The target is a toxin from Rhizobium.

Target sequence: MSVKSRSCKLLPKARQDLEAIWRYTFETWSLQQANTYYSELIGCFPELAAGTARGRKVSGIKPDYLALACGSHFIIYKGDAQTLTIIRILHRRMNIAAHL

Starting nanobody, numbered sequentially along the chain: QVQLVESGGGLVQPGGSLRLSCAASGSTSGIAIVGWYRQAPGEQRESVASMKSGGSTLYADSVKGRFTISRDNAKNTVALQMNSLKPEDTAVYYCHALEWTIRREFDYWGQGTQVTVSS

Structure prediction before any mutation:
């Protein structure tokens, strides 16, 4: 059993958020920017799993949820010793509690 | 851990068609986006067409309506059907896969296949 890193799980809503961001970025700018930004967002996941990036607590939501700023979005996640769970990916200007 | 091999490039007259194929081997279960890029002489490499693992596709404006990205029934091959080719489409075409893993993200590139559109 590896004890060095956590597994990572993407909830269905977070997968939907990524799809919507990809399409929005494409429609606003370009396919190149959509692919680059998608890579930037998912590149934050290993940083969270390794503990080299850490989110902050957010008032008004479940106490075990954290938010990490990544690009123009917050990655809303929770984790225990074994698993990192990606719950949502919301634009930084959104009210987090209202969209959970 | 993923290997990509392109085929189908060649010389074609303006208005012609080519079909590129990208065969993927190795551990392909974690691929999030697969697609095609191209690089013309003296230019930066640019995205041409992309497909997410769920089947959603997007195209660069310069090729929309002329190029179609598709997945083979075997699910290990991605094709780019290129119709109504123009001299401006001359480039080396690369297959690209973005694999997502919890520990780090990985980009995989094929070696490229030359497409030349010329009289």
């Amino acid at each position: 059993m590896s004890v060095k890193s956590r597994s990572c799980k993407l909830l269905p809503k977070a997968r939907q958020d990524l799809e919507a961001i990809w399409r929005y970025t494409f429609e606003t700018w370009s396919l190149q920017q959509a692919n680059t930004y998608y890579s930037e967002l998912i590149g934050c996941f290993p940083e969270l799993a390794a503990g080299t990036a850490r989110g902050r607590k957010v008032s008004g939501i479940k106490p075990d949820y954290l938010a990490l700023a990544c690009g123009s979005h917050f990655i809303i996640y929770k984790g225990d010793a074994q698993t990192l769970t990606i719950i949502r990916i919301l634009h930084r200007r959104m009210n987090i509690a209202a969209h959970l | 851990q993923v290997q990509l091999v392109e085929s189908g490039g060649g010389l074609v007259q303006p208005g012609g068609s080519l079909r590129l194929s990208c065969a993927a081997s190795g551990s392909t279960s974690g691929i999030a986006i697969v697609g095609w890029y191209r690089q013309a002489p003296g230019e930066q490499r640019e995205s041409v067409a992309s497909m997410k693992s769920g089947g959603s596709t997007l195209y660069a404006d310069s090729v929309k309506g002329r190029f179609t990205i598709s997945r083979d029934n075997a699910k290990n091959t991605v094709a780019l059907q290129m119709n109504s080719l123009k001299p401006e489409d001359t480039a080396v075409y690369y297959c690209h896969a973005l694999e997502w893993t919890i520990r780090r993200e990985f980009d995989y590139w094929g070696q490229g296949t030359q497409v030349t559109v010329s009289s």

All structures and binding outcomes here are computed by a model, and none has been measured.

## Candidate 1: Lys52Leu

With Lys52Leu in the nanobody's CDR2, the modelled interaction gets stronger. The lysine lies against the target's Glu19 and Trp22, forming a salt bridge with Glu19 and a hydrogen bond to Tyr38. Leucine gives up those polar bonds and rests against all three residues, while the nanobody's Ile33 slips off Trp22 and its Leu98 off Tyr38. A nonpolar side chain between the aromatic rings appears to be worth more than the charge pair. This becomes the running best.

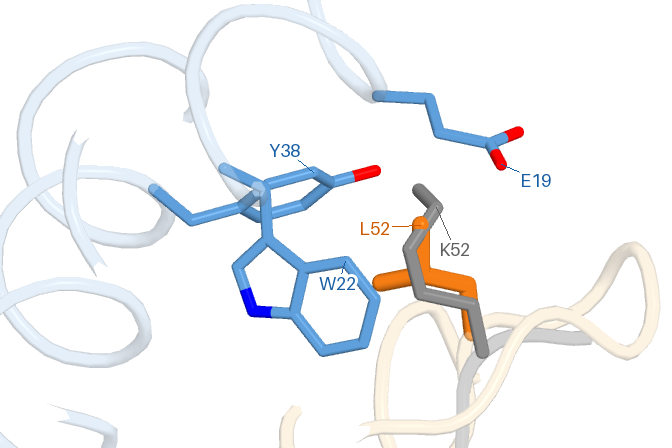
Lys52Leu beside the target's Glu19, Trp22 and Tyr38, with the old side chain gray, the new one orange and target residues blue. Throughout, dashed lines are the polar contacts of just the one model drawn; the text goes by what most predictions agree on, which may be fewer bonds.

## Candidate 2: Ile33Leu and Trp100Leu

Pairing Ile33Leu in CDR1 with Trp100Leu in CDR3 raises predicted affinity. Ile33 reaches only the target's Tyr38, whereas Leu33 also meets Trp22. Leu100 gives up the tryptophan's contact with Cys8 but keeps the hydrophobic patch of Leu10, Ile42 and Phe45.

Elsewhere, the nanobody's Ala32 and Leu98 settle against Tyr38 and its Arg104 gains a salt bridge to Glu47, although hydrogen bonds to the target's Asn35 and Ser39 disappear. Better nonpolar fit is a plausible explanation, but this comparison cannot divide the credit. Both edits join Leu52 in the running best.

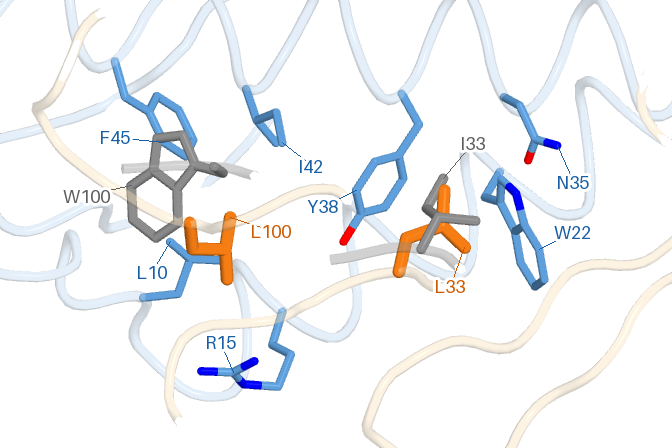
Ile33Leu and Trp100Leu, with target residues including Leu10, Trp22, Tyr38, Ile42 and Phe45.

## Candidate 3: Ile102Leu

Ile102Leu, in CDR3, is predicted to be harmless but no help. Isoleucine touches the target's Cys8 and Ala49, and leucine extends that to Arg6, Ser7, Phe45 and Leu84. The wider footprint brings no clear benefit, so the running best keeps Ile102.

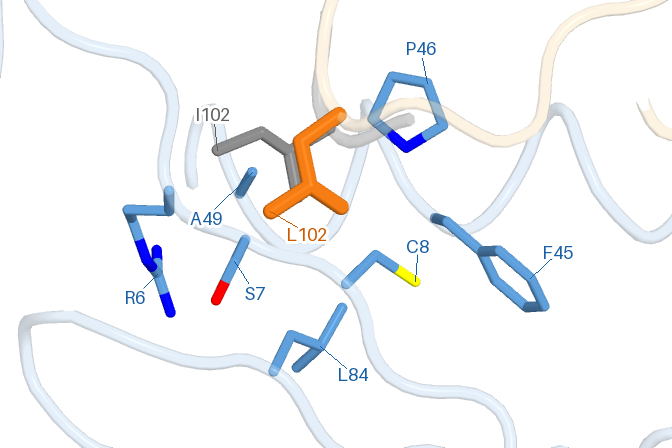
Ile102Leu near the target's Arg6, Ser7, Cys8, Phe45, Ala49 and Leu84.

## Candidate 4: Leu100Trp and Ile102Leu

A nanobody with both Leu100Trp and Ile102Leu in CDR3 is expected to be a weaker binder. Trp100 keeps the target's Ile42 and Phe45 but misses Leu10, and Leu102 meets Ser7 and Cys8 instead of Cys8 and Ala49. Since Ile102Leu alone is neutral, the tryptophan is the likely cause, perhaps because its broad, rigid ring fits this patch less well than leucine. Neither edit is kept.

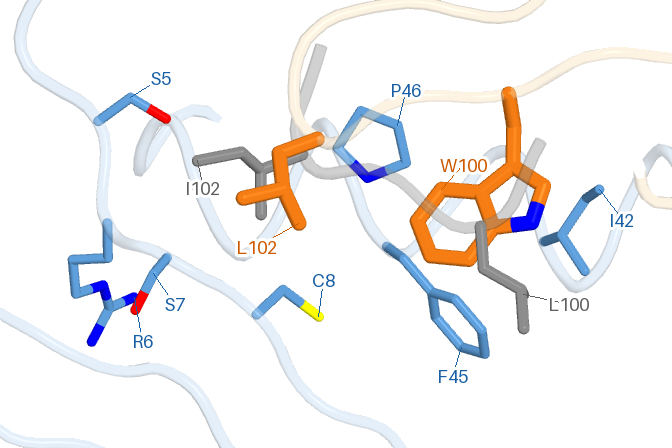
Leu100Trp and Ile102Leu, with the target's Ser7, Cys8, Ile42 and Phe45 among the residues drawn.

## Candidate 5: Phe106Lys

Predicted affinity holds steady with Phe106Lys in CDR3. The phenylalanine covers the target's Ile42 and Gly43, while lysine stays against Ile42 and adds a hydrogen bond to Ser39. Its long carbon chain may stand in for part of the ring. The running best is unchanged.

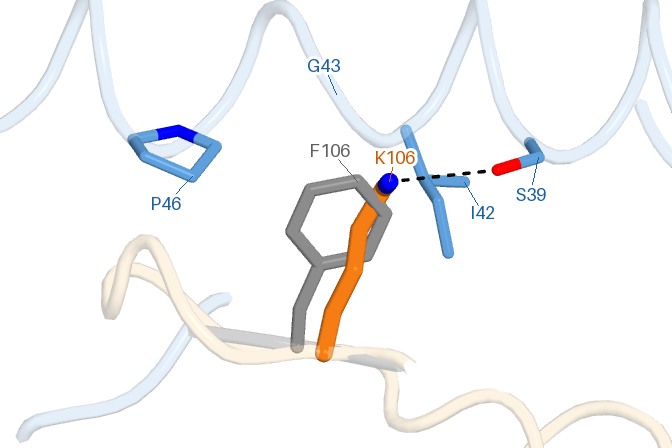
Phe106Lys beside the target's Ser39, Ile42, Gly43 and Pro46.

## Candidate 6: Leu58Val and Arg104His

Combining Leu58Val in CDR2 with Arg104His in CDR3 makes the modelled interaction much weaker. Leu58 nestles among the target's Trp22, Arg23, Phe26 and Leu31, and the shorter valine no longer reaches Arg23. His104 loses arginine's salt bridge to Glu47 and only grazes Pro46.

The nanobody's framework Ser47 also loses a backbone hydrogen bond to the target's Gln32, and new contacts from its Ser56 and Thr57 do not compensate. Underfilling the site around position 58 could explain the drop, though the two edits are not separated here. Both are discarded.

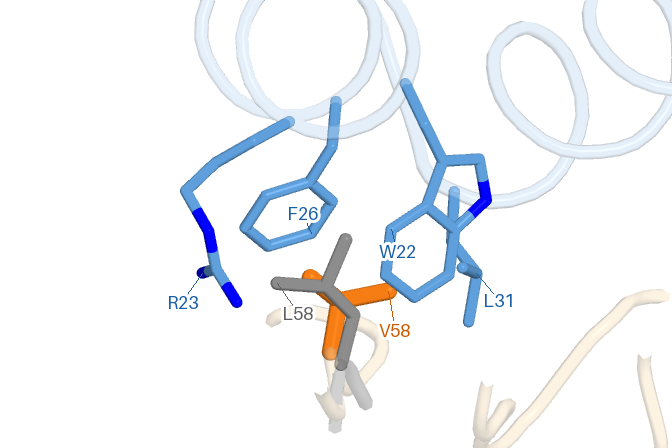
Leu58Val among the target's Trp22, Arg23, Phe26 and Leu31.

## Candidate 7: Thr57Val and Leu58Tyr

The neighboring CDR2 edits Thr57Val and Leu58Tyr are together predicted to be harmful. Thr57 only brushes the target's Trp22 and Arg23, and valine makes no lasting contact. Tyr58 keeps Trp22 and Phe26 and hydrogen-bonds to Arg23, but leaves Leu31.

Further off, the nanobody's Ala32 and Leu52 lose Tyr38, and its Leu33 loses Trp22. The larger ring may be nudging the nanobody out of position, although a role for Val57 cannot be excluded. The running best stands.

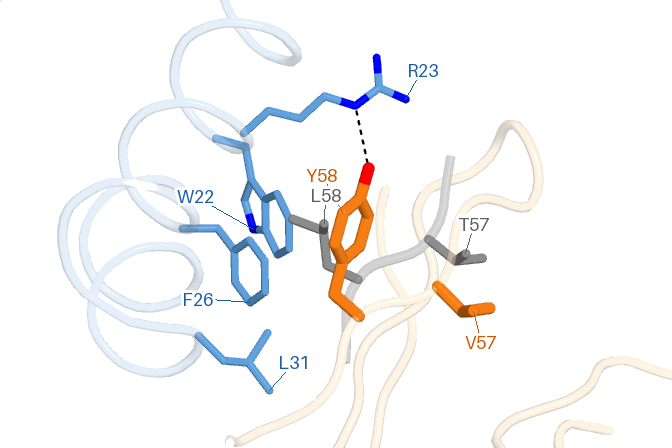
Thr57Val and Leu58Tyr next to the target's Trp22, Arg23, Phe26 and Leu31.

## Candidate 8: Thr57Asp

Thr57Asp in CDR2 leaves the modelled interaction much as it is. Like threonine, aspartate only skims the target's Trp22 and Arg23, and its negative charge forms no salt bridge with that arginine. The edit is not carried forward.

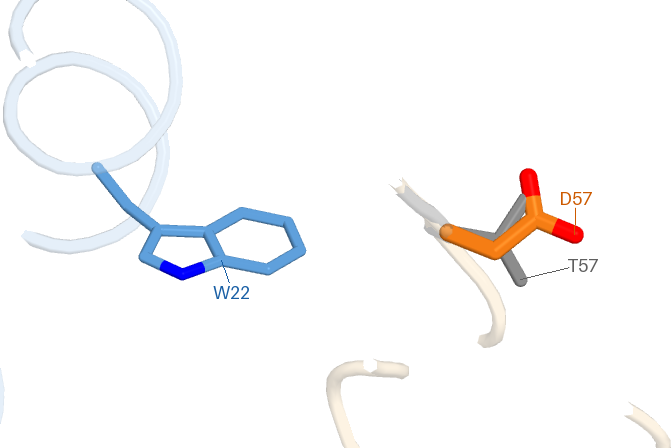
Thr57Asp near the target's Trp22.

## Candidate 9: Ile102Pro

With Ile102Pro in CDR3, the nanobody is expected to bind about as well as the running best. Proline trades the target's Cys8 and Ala49 for Arg6 and Ser7, and the nanobody's Arg104 picks up a hydrogen bond to Thr52. The loop seems to tolerate even a backbone-restricting residue here. Ile102 stays.

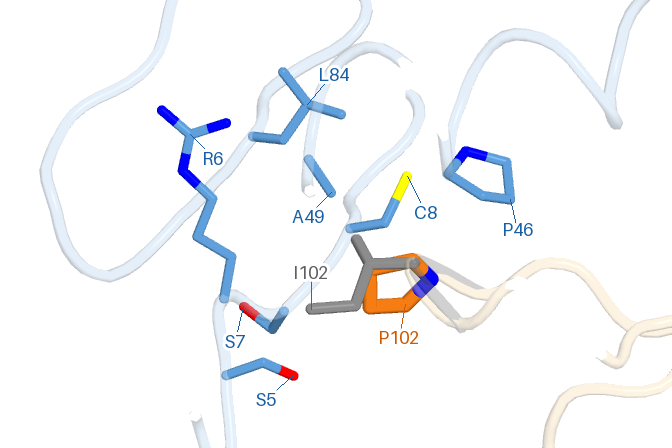
Ile102Pro with target residues including Arg6, Ser7, Cys8 and Ala49.

## Candidate 10: Phe106Leu

The CDR3 edit Phe106Leu makes no real difference to predicted affinity. Leucine keeps the target's Ile42 and lets go of Gly43. Together with the lysine result, this suggests that an aromatic ring is optional here. The running best retains Phe106.

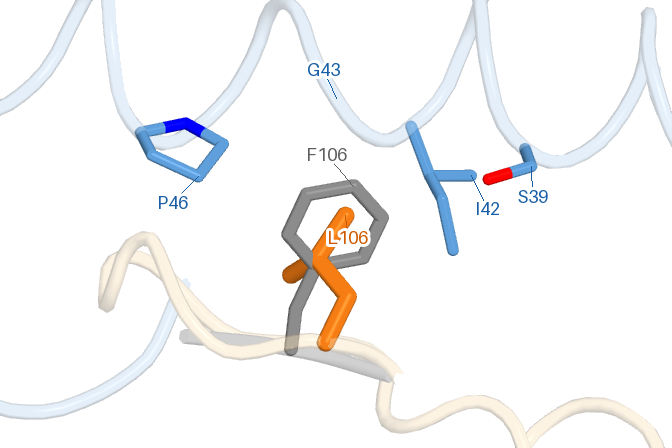
Phe106Leu beside the target's Ser39, Ile42, Gly43 and Pro46.

## Candidate 11: Thr101Gly and Arg104Glu

Thr101Gly and Arg104Glu, both in CDR3, are predicted to be harmless as a pair. Position 101 stays at the fringe of the target's Cys8, Phe45 and Pro46. Glu104 loses the salt bridge to Glu47 and merely grazes Pro46, while the nanobody's Leu100 slips off Ile42. Tolerating a charge reversal suggests that the bridge adds little, as is common for charge pairs exposed to water. Neither edit is adopted.

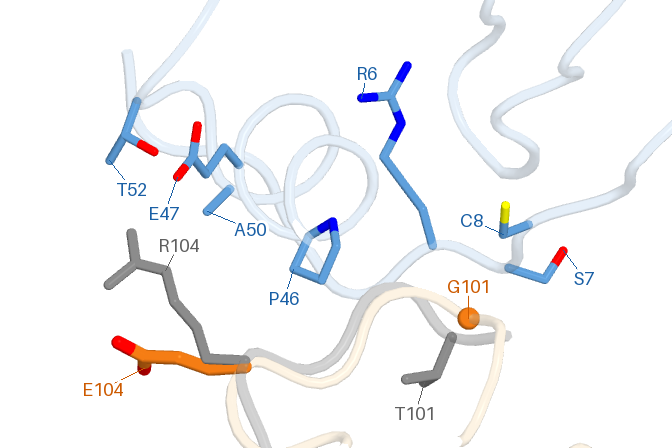
Thr101Gly and Arg104Glu, with the target's Cys8, Pro46 and Glu47 among the residues drawn.

## Candidate 12: Leu58Trp and Leu100Met

Predicted affinity is far lower with Leu58Trp in CDR2 and Leu100Met in CDR3. The original leucines occupy separate hydrophobic sites on the target, one around Trp22 and Phe26, the other around Leu10 and Phe45. The model cannot place this variant reliably, so there are no new contacts to explain the result. Tryptophan may be too bulky for position 58, but methionine could also contribute. Both leucines stay.

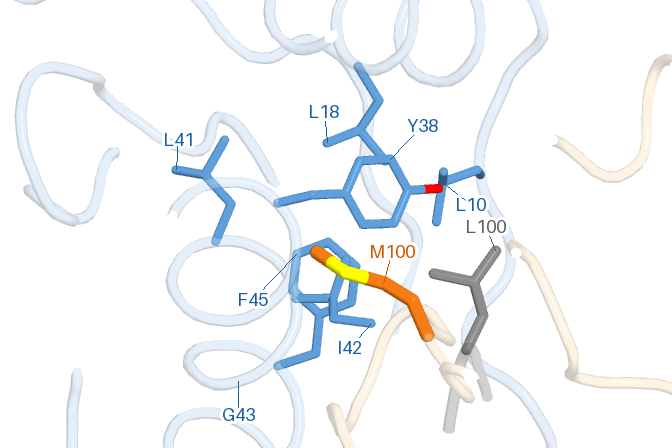
Leu100Met, laid onto the earlier design's pose, near target residues including Leu10, Ile42 and Phe45.

## Candidate 13: Ser53Thr and Ile102Met

The modelled interaction is about as strong after Ser53Thr in CDR2 and Ile102Met in CDR3. Thr53 loses serine's faint touch on the target's Arg15. Met102 keeps Cys8 and Ala49 and adds Arg6 and Leu84, and the nanobody's Arg104 hydrogen-bonds to Thr52. Extra reach from position 102 again brings no gain, and the running best remains.

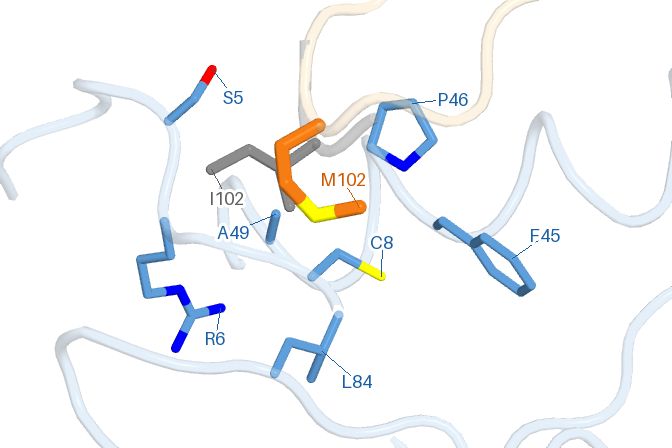
Ile102Met near the target's Arg6, Cys8, Ala49 and Leu84.

## Candidate 14: Gly30Asp

Gly30Asp in CDR1 is predicted to be neutral. Glycine has no stable contact, and aspartate only brushes the target's Ser7, so this position probably lies outside the working interface. The nanobody's Leu100 trades Ile42 for Cys8, and its Ser47 sits less closely against Gln32. The edit is set aside.

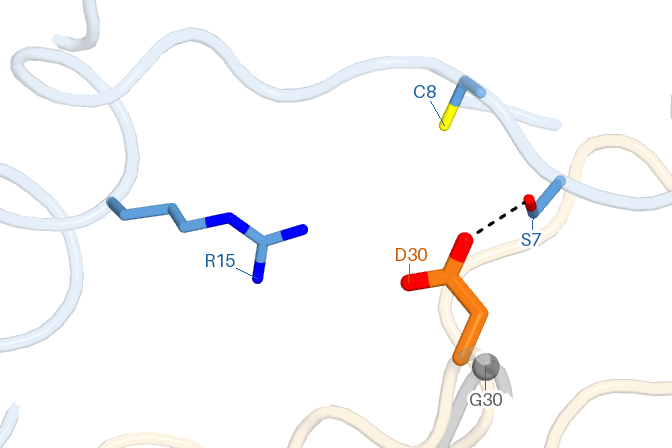
Gly30Asp with the target's Ser7, Cys8 and Arg15.

## Candidate 15: Ser50Gly and Tyr59Ser

Making Ser50Gly and Tyr59Ser in CDR2 leaves predicted affinity about level. Ser50 rests against the target's Trp22 and hydrogen-bonds to Asn35, whereas glycine only skims Trp22 and Leu31. Position 59 has little contact with Phe26 and Leu31 either way. The nanobody's Leu33 and Tyr37 now engage Asn35, which may offset the lost bond. Neither edit is kept.

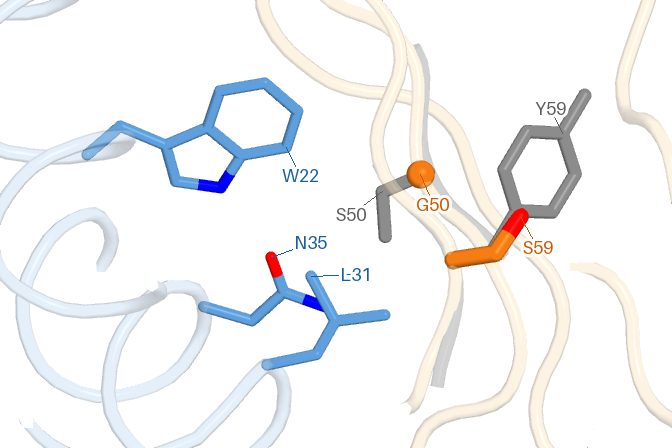
Ser50Gly and Tyr59Ser near the target's Trp22, Leu31 and Asn35.

## Candidate 16: Thr101Gly and Ile102Pro

Thr101Gly with Ile102Pro in CDR3 gives a binder expected to be neither stronger nor weaker. Position 101 remains peripheral, and proline replaces isoleucine's hold on the target's Cys8 and Ala49 with glancing contacts. The nanobody's Leu100 loses Ile42, while its Arg104 gains a hydrogen bond to Thr52. This stretch of loop seems to contribute little, and the running best is unchanged.

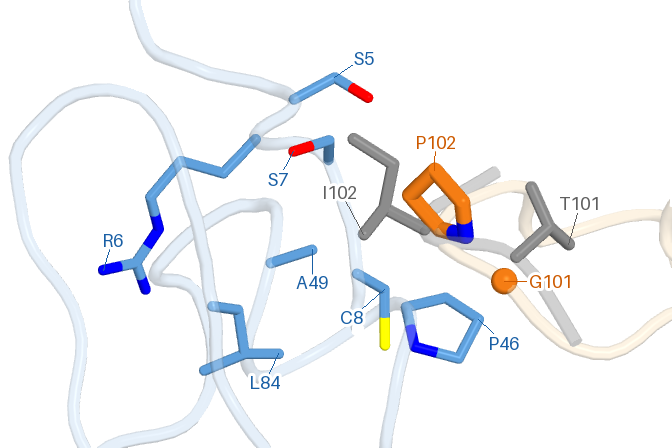
Thr101Gly and Ile102Pro beside target residues including Arg6, Cys8, Pro46 and Ala49.

## Candidate 17: Thr57Gln

Thr57Gln in CDR2 has no clear effect on the modelled interaction. The longer glutamine still only grazes the target's Trp22 and Arg23, and it is not adopted. With aspartate also tolerated, Tyr58 looks the likelier source of the loss in candidate 7.

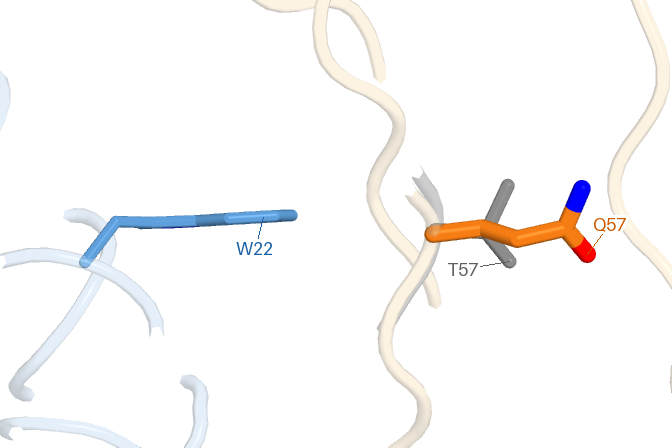
Thr57Gln near the target's Trp22.

## Candidate 18: Arg104Lys

Predicted affinity is essentially unchanged by Arg104Lys in CDR3. Lysine keeps the positive charge but loses the salt bridge to the target's Glu47, making only slight contact with Pro46. The bridge again looks dispensable, which points toward Val58 in candidate 6, although His104 is never tested alone. Arg104 stays.

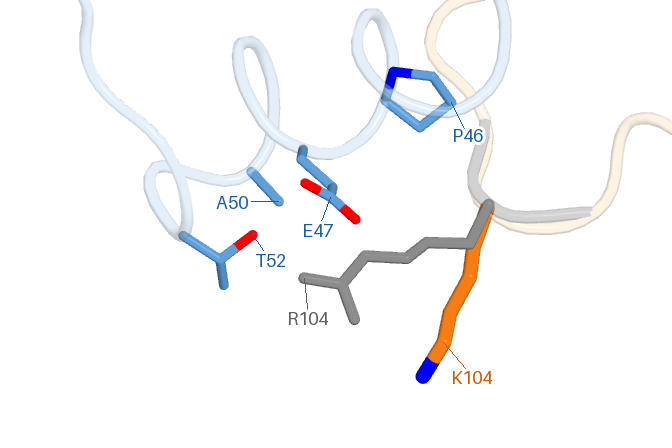
Arg104Lys with the target's Pro46, Glu47, Ala50 and Thr52.

## What this target wants

The overall best is candidate 2, carrying Ile33Leu, Lys52Leu and Trp100Leu. Its interface is modelled with confidence, and it is expected to be a much stronger binder than the starting nanobody.

Final sequence: QVQLVESGGGLVQPGGSLRLSCAASGSTSGIALVGWYRQAPGEQRESVASMLSGGSTLYADSVKGRFTISRDNAKNTVALQMNSLKPEDTAVYYCHALELTIRREFDYWGQGTQVTVSS

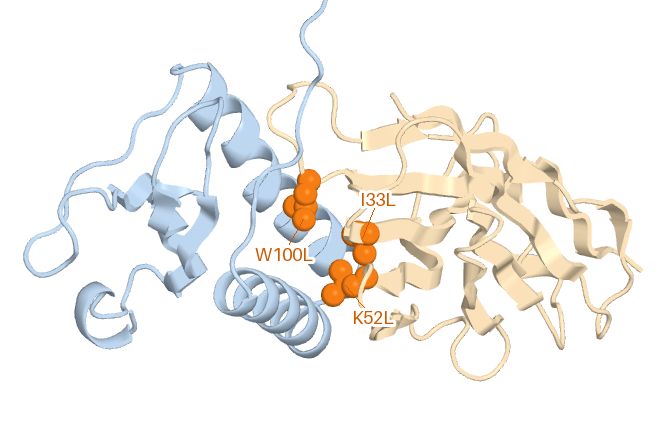
The whole final complex, with the target pale blue, the nanobody pale orange and side chains that differ from the start as orange spheres.

The predictions favor medium-sized hydrophobic side chains along the target's helices. The nanobody's Leu33 and Leu52 meet Trp22 and Tyr38, with leucine preferred at 52 even at the cost of a salt bridge. Leu58 fits among the target's Trp22, Arg23, Phe26 and Leu31, and Leu100 covers Leu10, Ile42 and Phe45. The nanobody's Leu98 and framework Ser47 add contacts around the target's Tyr38 and Gln32 respectively, though neither is varied.

The predictions argue against tryptophan at 100 and against resizing position 58, where valine, tyrosine and tryptophan each accompany weaker modelled binding, always alongside a second edit. Nanobody positions 30, 50, 53, 57, 59, 101, 102, 104 and 106 accept at least some substitutions without predicted gain. Extra contacts and charge pairs there appear to matter less than well-fitted leucines on the target's aromatic and aliphatic patches.